Interviewer: The target is a 4Fe-4S dicluster domain-containing protein from a Euryarchaeota archaeon, and the site combines helix, strand and loop residues.

Target sequence: MSETKIEGSAYPEIDADECKGCRRCIVACPRKLLRLAPKVNRKGFTPAEYIGEGCTGCAICFYNCPEPYAIAIHDNRKGKA

Starting minibinder, 74 residues long: PSNPGSRTSEDFRDFTEELKRVLRAGEGEEAIKRILEKYARQNSAFRETAERLRAGDKEIAESFRNFVKRVAAQ

The two are predicted to dock like this:
Amino acid sequence: MSETKIEGSAYPEIDADECKGCRRCIVACPRKLLRLAPKVNRKGFTPAEYIGEGCTGCAICFYNCPEPYAIAIHDNRKGKA
Amino acid sequence: PSNPGSRTSEDFRDFTEELKRVLRAGEGEEAIKRILEKYARQNSAFRETAERLRAGDKEIAESFRNFVKRVAAQ
Repeated sequence: MSETKIEGSAYPEIDADECKGCRRCIVACPRKLLRLAPKVNRKGFTPAEYIGEGCTGCAICFYNCPEPYAIAIHDNRKGKA
Repeated sequence: PSNPGSRTSEDFRDFTEELKRVLRAGEGEEAIKRILEKYARQNSAFRETAERLRAGDKEIAESFRNFVKRVAAQ
């Protein structure tokens, strides 16, 4: 008998104005859930963006990002009932 | 009563700043663990990190160690 947990409430929030496009989070994500945005931001960087699904909340992207403000992990969906 | 959910960038910024402070003070792994457990009480991402580190998960351990090294160099 296997137990399966549903982890659908997590997502990485990436601040486009803080991200400088170093790609470390893209390389590091074990599920390959990040990509480069198609357009540069106002500072001329091509920021990372979340593809919109699959995140488990592991925070590996955060630990690999050199910008302290660029990534936060949301995993709080309480109150939606 | 309802519990507050995970904080966003504030938790991650605060965690980094506390970690920087203890690393500058020369404190060891016990202090790092204490900070991580503190944030794990209110933030599920840090909770998963703590649980995986306790379980010997090499992927998280490598990422977390590199993060600690980067913070220590600042």

How do they meet?

Designer: Binder helix 1 lies against the target's F62, Y69 and A72 to H74. Helix 3 reaches its C58, Y63, I73 and D75, while helix 4 covers its P30, I60, F62 to N64 and P66. The structures and binding effects are all computational estimates, which experiments would have to confirm.

Interviewer: Each candidate is built on the best design so far, the reference, and compared with it. What does E to Q at position 59, in helix 4, do?

Designer: It is predicted to bind about as well, so the starting design remains the reference. E59 rests against the target's P30 and I60. Neutral glutamine keeps the latter contact and hydrogen-bonds to the backbone of target A28, apparently an even trade.

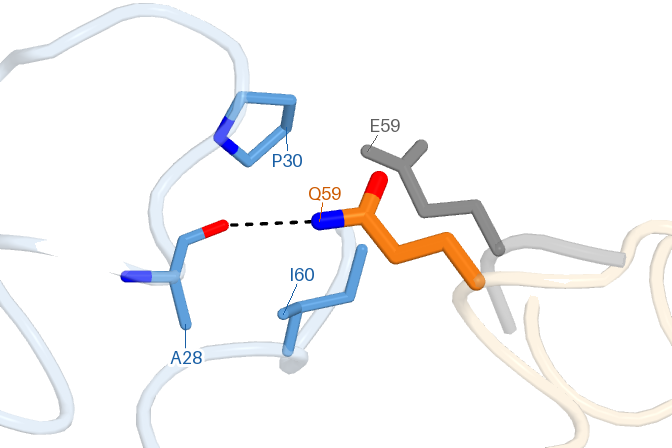
E to Q at position 59, with the old side chain gray, the new one orange, and target A28, P30 and I60 blue. Each close-up shows one of several predicted models, with close polar atoms joined by dashes; a bond that most other predictions lack is treated as absent in the text.

Interviewer: What about R to D at position 13, in helix 1, with F to Q at position 64, in helix 4?

Designer: That candidate is predicted to bind far worse. In the reference, R13 lies against target Y69 and hydrogen-bonds to it, while F64 meets target Y63. Reversing a charge or replacing a hydrophobic ring could be costly, but no reliable pose emerges to distinguish them.

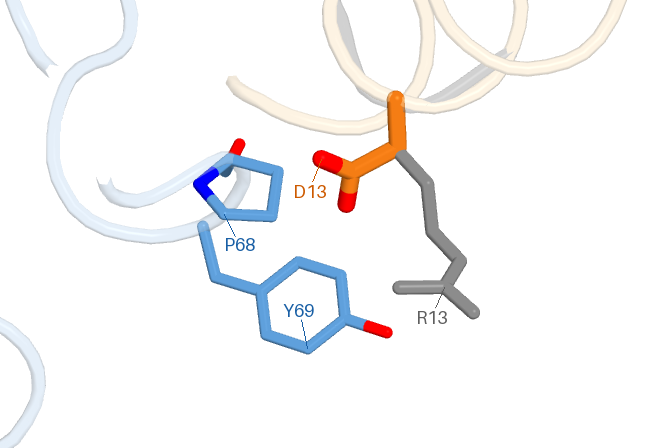
R to D at position 13, overlaid on the reference pose near target P68 and Y69.

Interviewer: And R to K at position 13 alone?

Designer: Predicted binding is essentially unchanged, and arginine stays. Lysine still leans on target Y69 without the hydrogen bond, and binder E59 loses contact with target P30. That hydrogen bond seems dispensable when a long, positive side chain remains.

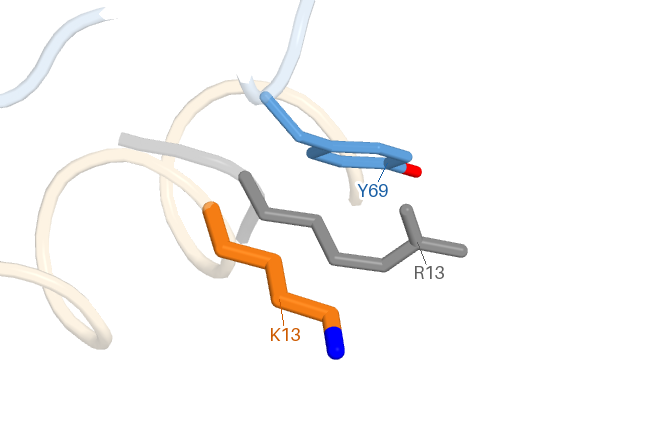
R to K at position 13 beside target Y69.

Interviewer: How about P to G at position 1, in the opening loop, with F to R at position 67, in helix 4?

Designer: This is predicted to bind better and becomes the reference. Position 1 has no lasting target contact either way. R67 preserves phenylalanine's packing against target F62 and Y63 and adds hydrogen bonds to the target backbone at F62, C65 and P68. Its own backbone bonds to that of Y63, and binder N66 gains a hydrogen bond to target N64. Arginine can donate to several carbonyls at once, a plausible explanation, although neither swap is isolated.

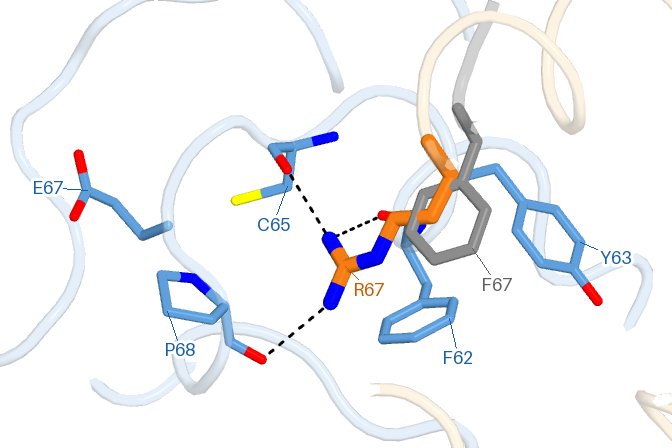
F to R at position 67 among target F62, Y63, C65, E67 and P68.

Interviewer: What happens with S to N at position 44, in helix 3?

Designer: The candidate is predicted to bind better, so N44 is carried forward. Serine hydrogen-bonds to target D75, whereas asparagine bonds to that residue's backbone and also packs against it. The longer amide probably fits this loop more closely.

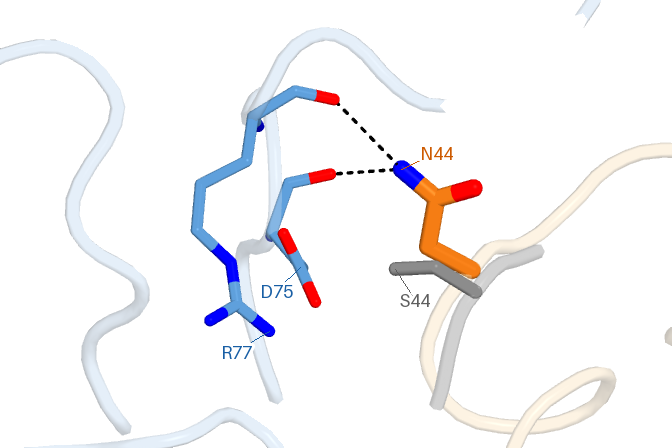
S to N at position 44 near target D75 and R77.

Interviewer: Take R to T at position 52, in helix 3, with E to R at position 59.

Designer: Together they are predicted to bind worse and are dropped. R52 grazes target C58 and I60, while threonine makes no consistent contact. R59 touches target P30 as well as I60, and binder R70 gains a hydrogen bond to the backbone of target Y63. However, binder N44 loses its backbone bond, and binder F46 leaves target F62 and Y63. Those losses may outweigh the gains.

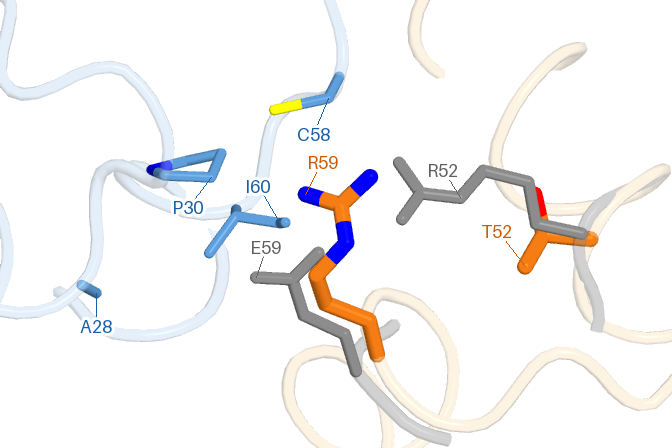
E to R at position 59 and R to T at position 52, with target A28, P30, C58 and I60.

Interviewer: What of A to P at position 45, in helix 3, with R to Q at position 70, in helix 4?

Designer: The pair is predicted to bind much worse, and the reference stands. There, A45 sits against target I73, and R70 against target P66, near the similarly charged R24. The candidate's placement is uncertain. Proline may distort helix 3, but its effect cannot be separated from glutamine's.

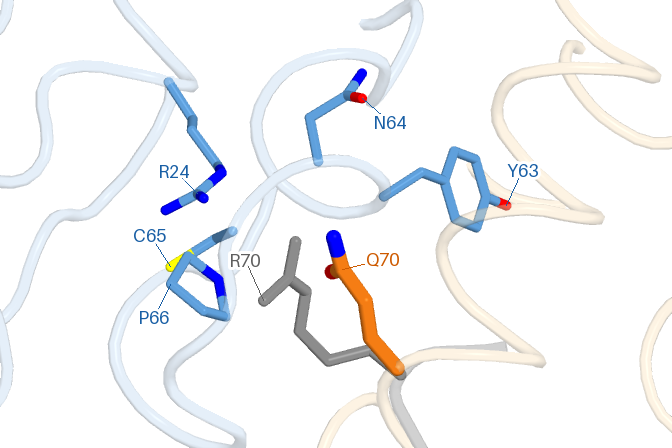
R to Q at position 70, overlaid on the reference pose with target R24 and Y63 to P66.

Interviewer: And E to F at position 48, in helix 3, with E to A at position 59?

Designer: Predicted binding stays about level, so neither is kept. Phenylalanine removes a negative charge near target D75 but finds no stable partner, and alanine only brushes target I60. Binder F46 loses its packing on target F62 and Y63, and binder I60 also leaves Y63. Reduced repulsion may offset the poorer packing.

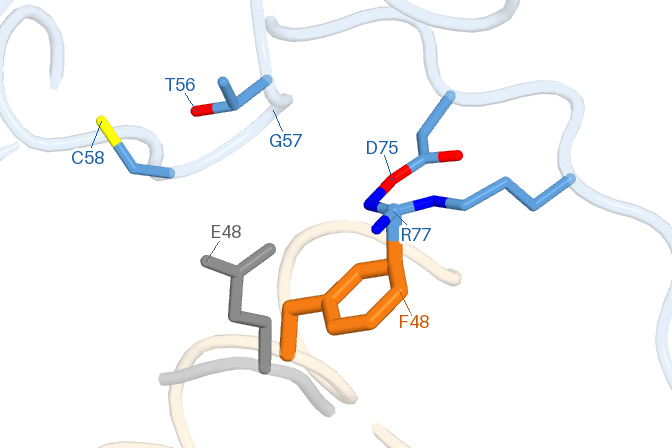
E to F at position 48 near target T56 to C58, D75 and R77.

Interviewer: How does E to N at position 59 fare with R to V at position 67?

Designer: It is predicted to bind worse and is set aside. N59 merely skims target A28, P30 and I60. Valine still touches target Y63, as binder S63 now does, but arginine's hydrogen bonds and its contact with target F62 disappear. A short, nonpolar side chain cannot supply that network, which is the likely cost.

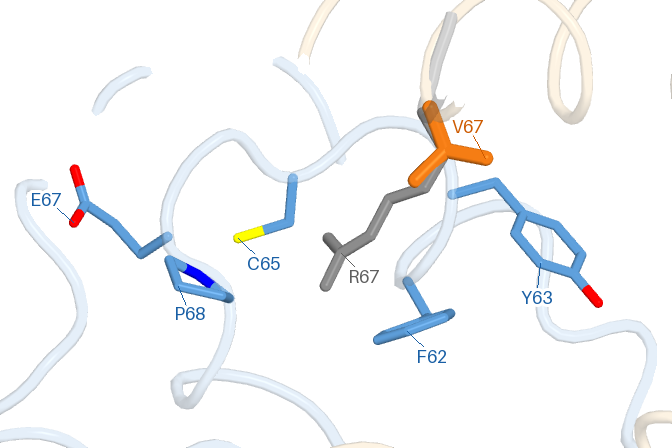
R to V at position 67 among target F62, Y63, C65, E67 and P68.

Interviewer: Suppose E to N at position 59 comes with F to L at position 64 instead?

Designer: Then binding is predicted to be much the same, and the reference holds. N59 has only a glancing contact with target I60. Leucine takes over phenylalanine's packing on target Y63, which binder F15 now touches too, so an aromatic ring seems optional at position 64. This also points toward valine as the previous candidate's problem.

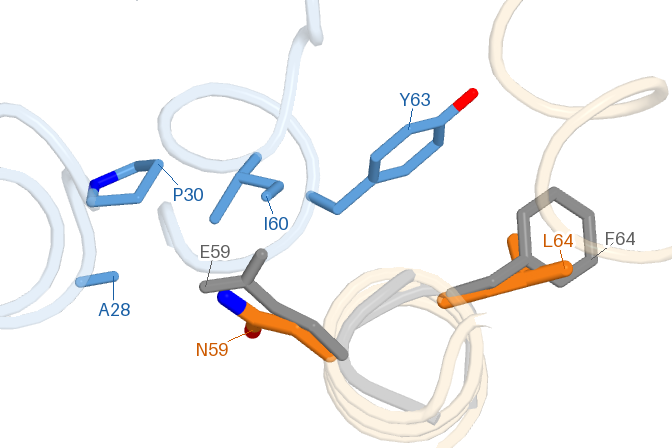
E to N at position 59 and F to L at position 64, with target A28, P30, I60 and Y63.

Interviewer: What does R to N at position 52 do by itself?

Designer: This candidate is predicted to bind far worse, so R52 stays. Arginine only grazes target C58 and I60, yet with asparagine there is no dependable pose. The contacts do not explain so large an effect.

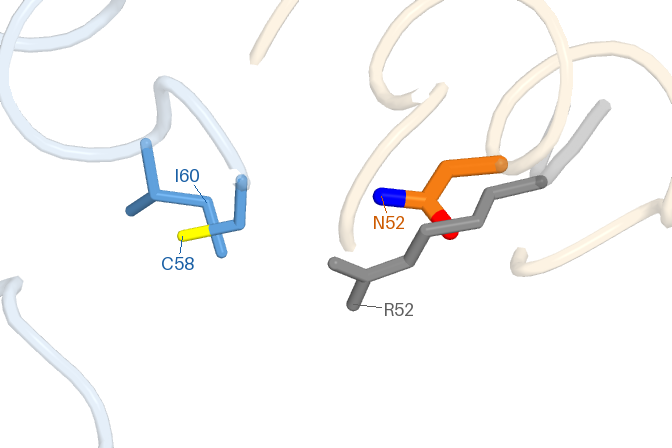
R to N at position 52, overlaid on the reference pose near target C58 and I60.

Interviewer: Consider F to K at position 15, in helix 1, with R to K at position 70.

Designer: Predicted binding is much worse, and both are discarded. In the reference, F15 presses on target F62 and R70 on target P66; the candidate cannot be placed confidently. Position 70 keeps its charge, so I suspect the new charge in a hydrophobic contact at position 15, though either swap could contribute.

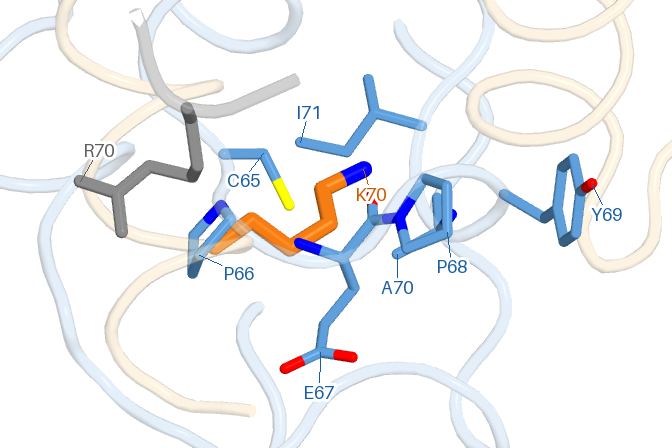
R to K at position 70, overlaid on the reference pose beside target C65 to I71.

Interviewer: What about L to H at position 36, in helix 2?

Designer: It is predicted to bind far worse, so leucine remains. L36 scarcely reaches target Y63, while histidine hydrogen-bonds to it. Elsewhere, binder T8 leaves target H74, and binder S9 and N44 lose their hydrogen bonds to target E13 and D75. A polar ring here may disturb how the helices sit, costing more than its bond supplies.

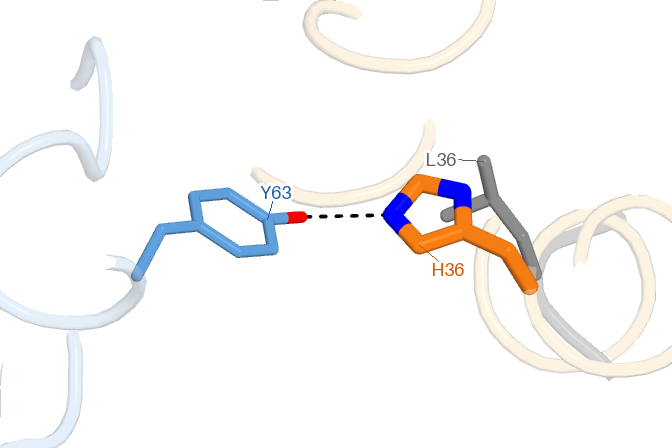
L to H at position 36 beside target Y63.

Interviewer: And S to P at position 2, in the opening loop, with S to V at position 9, in helix 1?

Designer: The combination is predicted to bind better, making it the reference. Neither residue at position 2 engages the target consistently. Valine gives up serine's hydrogen bond to target E13 for light contacts with target E13, A72 and H74. These hardly explain the gain. Proline might stiffen the loop, or valine might be easier to shield from water.

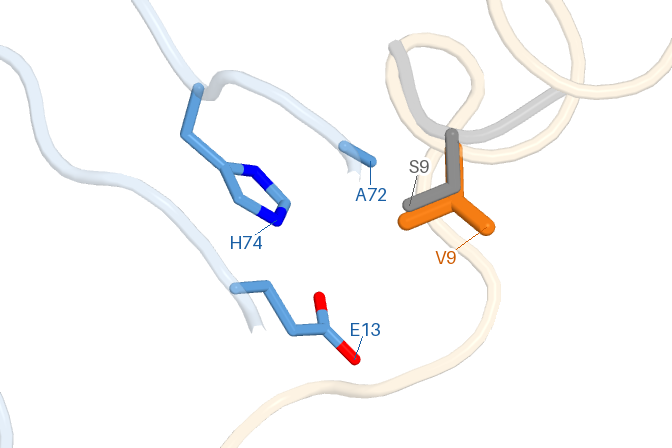
S to V at position 9 near target E13, A72 and H74.

Interviewer: How about E to K at position 17, in helix 1, with F to V at position 46, in helix 3?

Designer: That is predicted to bind much worse and is not adopted. E17 touches and hydrogen-bonds to target Y69, while F46 spans target F62 and Y63. The new contacts are unknown because the pose is unreliable. Either the charge reversal or the smaller hydrophobic side chain could be responsible.

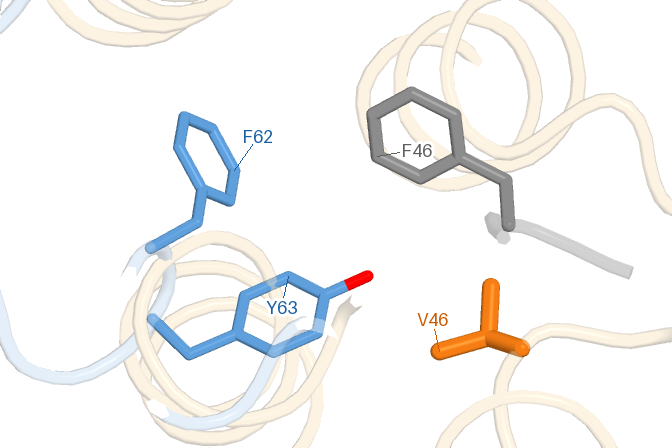
F to V at position 46, overlaid on the reference pose beside target F62 and Y63.

Interviewer: What comes of T to L at position 49, in helix 3, with S to A at position 63, in helix 4?

Designer: Far worse binding is predicted, so the reference is unchanged. T49 hydrogen-bonds to target Y63, and S63 bonds to target N64 while touching target I60. Both replacements pack against Y63 but lack hydroxyls for those bonds. Binder E17 and F46 also lose packing on target Y69 and F62, respectively, and N44 loses its backbone bond. Hydrophobic contact alone seems a poor substitute here.

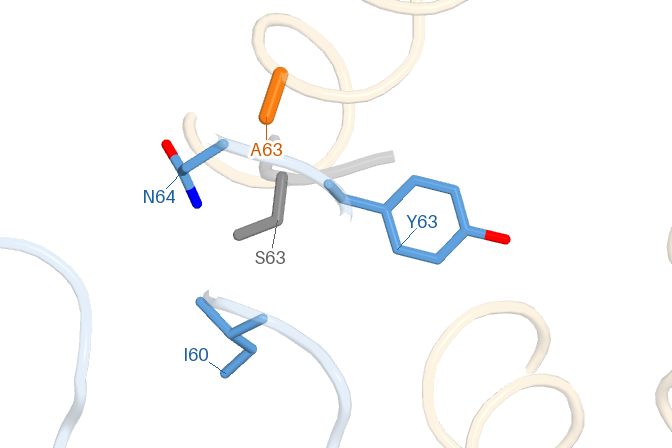
S to A at position 63 near target I60, Y63 and N64.

Interviewer: Take F to I at position 12, in helix 1, with R to E at position 70.

Designer: They are predicted to bind far worse, and neither carries forward. Glutamate turns the like-charge encounter with target R24 into a salt bridge and still touches target P66. Isoleucine retains target F62 and A72 but loses I73. Binder F15, T16 and E17 also lose their packing on target F62, P68 and Y69. Loosening helix 1 may outweigh the favorable charge pairing.

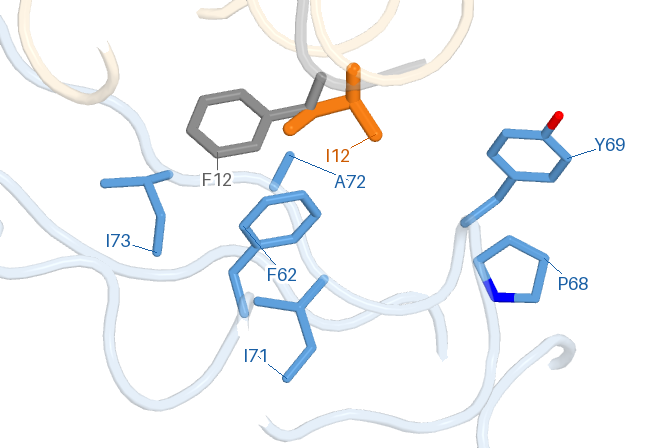
F to I at position 12 among target F62, P68, Y69 and I71 to I73.

Interviewer: And L to V at position 19, in helix 1?

Designer: No clear change in binding is predicted, so leucine stays. Neither side chain keeps contact with the target. Binder E48 loses a salt bridge to target R77, apparently at little cost.

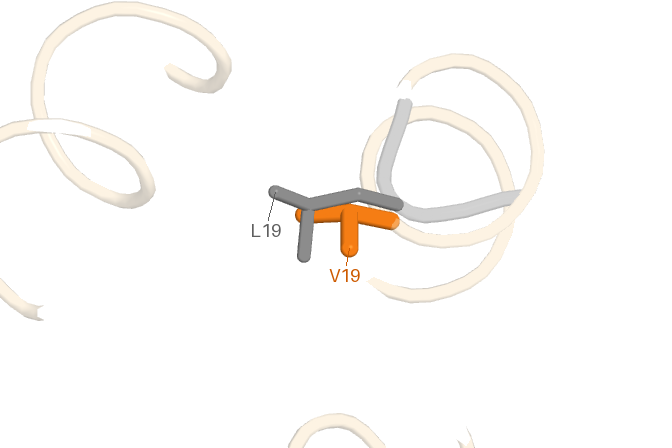
L to V at position 19, with no target residue near enough to draw.

Interviewer: Which design is best overall?

Designer: The one carrying P to G at position 1, S to P at position 2, S to V at position 9, S to N at position 44 and F to R at position 67. It is predicted to bind far better than the start, with a confidently modelled interface.

Its sequence: GPNPGSRTVEDFRDFTEELKRVLRAGEGEEAIKRILEKYARQNNAFRETAERLRAGDKEIAESFRNRVKRVAAQ

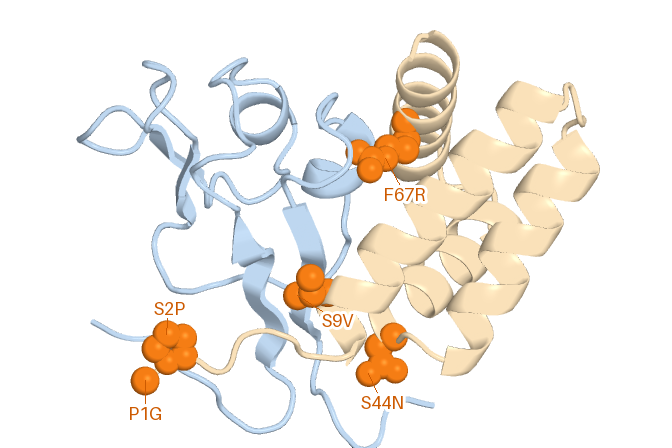
The final complex, with the target pale blue, the binder pale orange and side chains that differ from the start as orange spheres.

Interviewer: So what does this target want from a binder?

Designer: The predictions favor hydrophobic cover over target F62 and Y63, supplied by binder F12, F15, F46, I60 and F64, with leucine apparently acceptable at 64. They also favor well-placed hydrogen bonding from the binder: arginine at 67 and asparagine at 44 for the target backbone, and small hydroxyl side chains at 49 and 63 for target Y63 and N64. Binder R13 and E17 meet target Y69, with lysine tolerated at 13. Position 59 appears permissive, and P2 with V9 is favored as a pair.

Many of these preferences rest on paired swaps, so individual roles remain tentative. The predictions argue for keeping binder L36 and R52 despite their faint contacts, and against shrinking or charging the aromatic cluster at 12, 15 and 46, reversing charges beside target Y69, or putting proline in helix 3. They also disfavor gaining a hydrogen bond or salt bridge at the expense of the surrounding fit.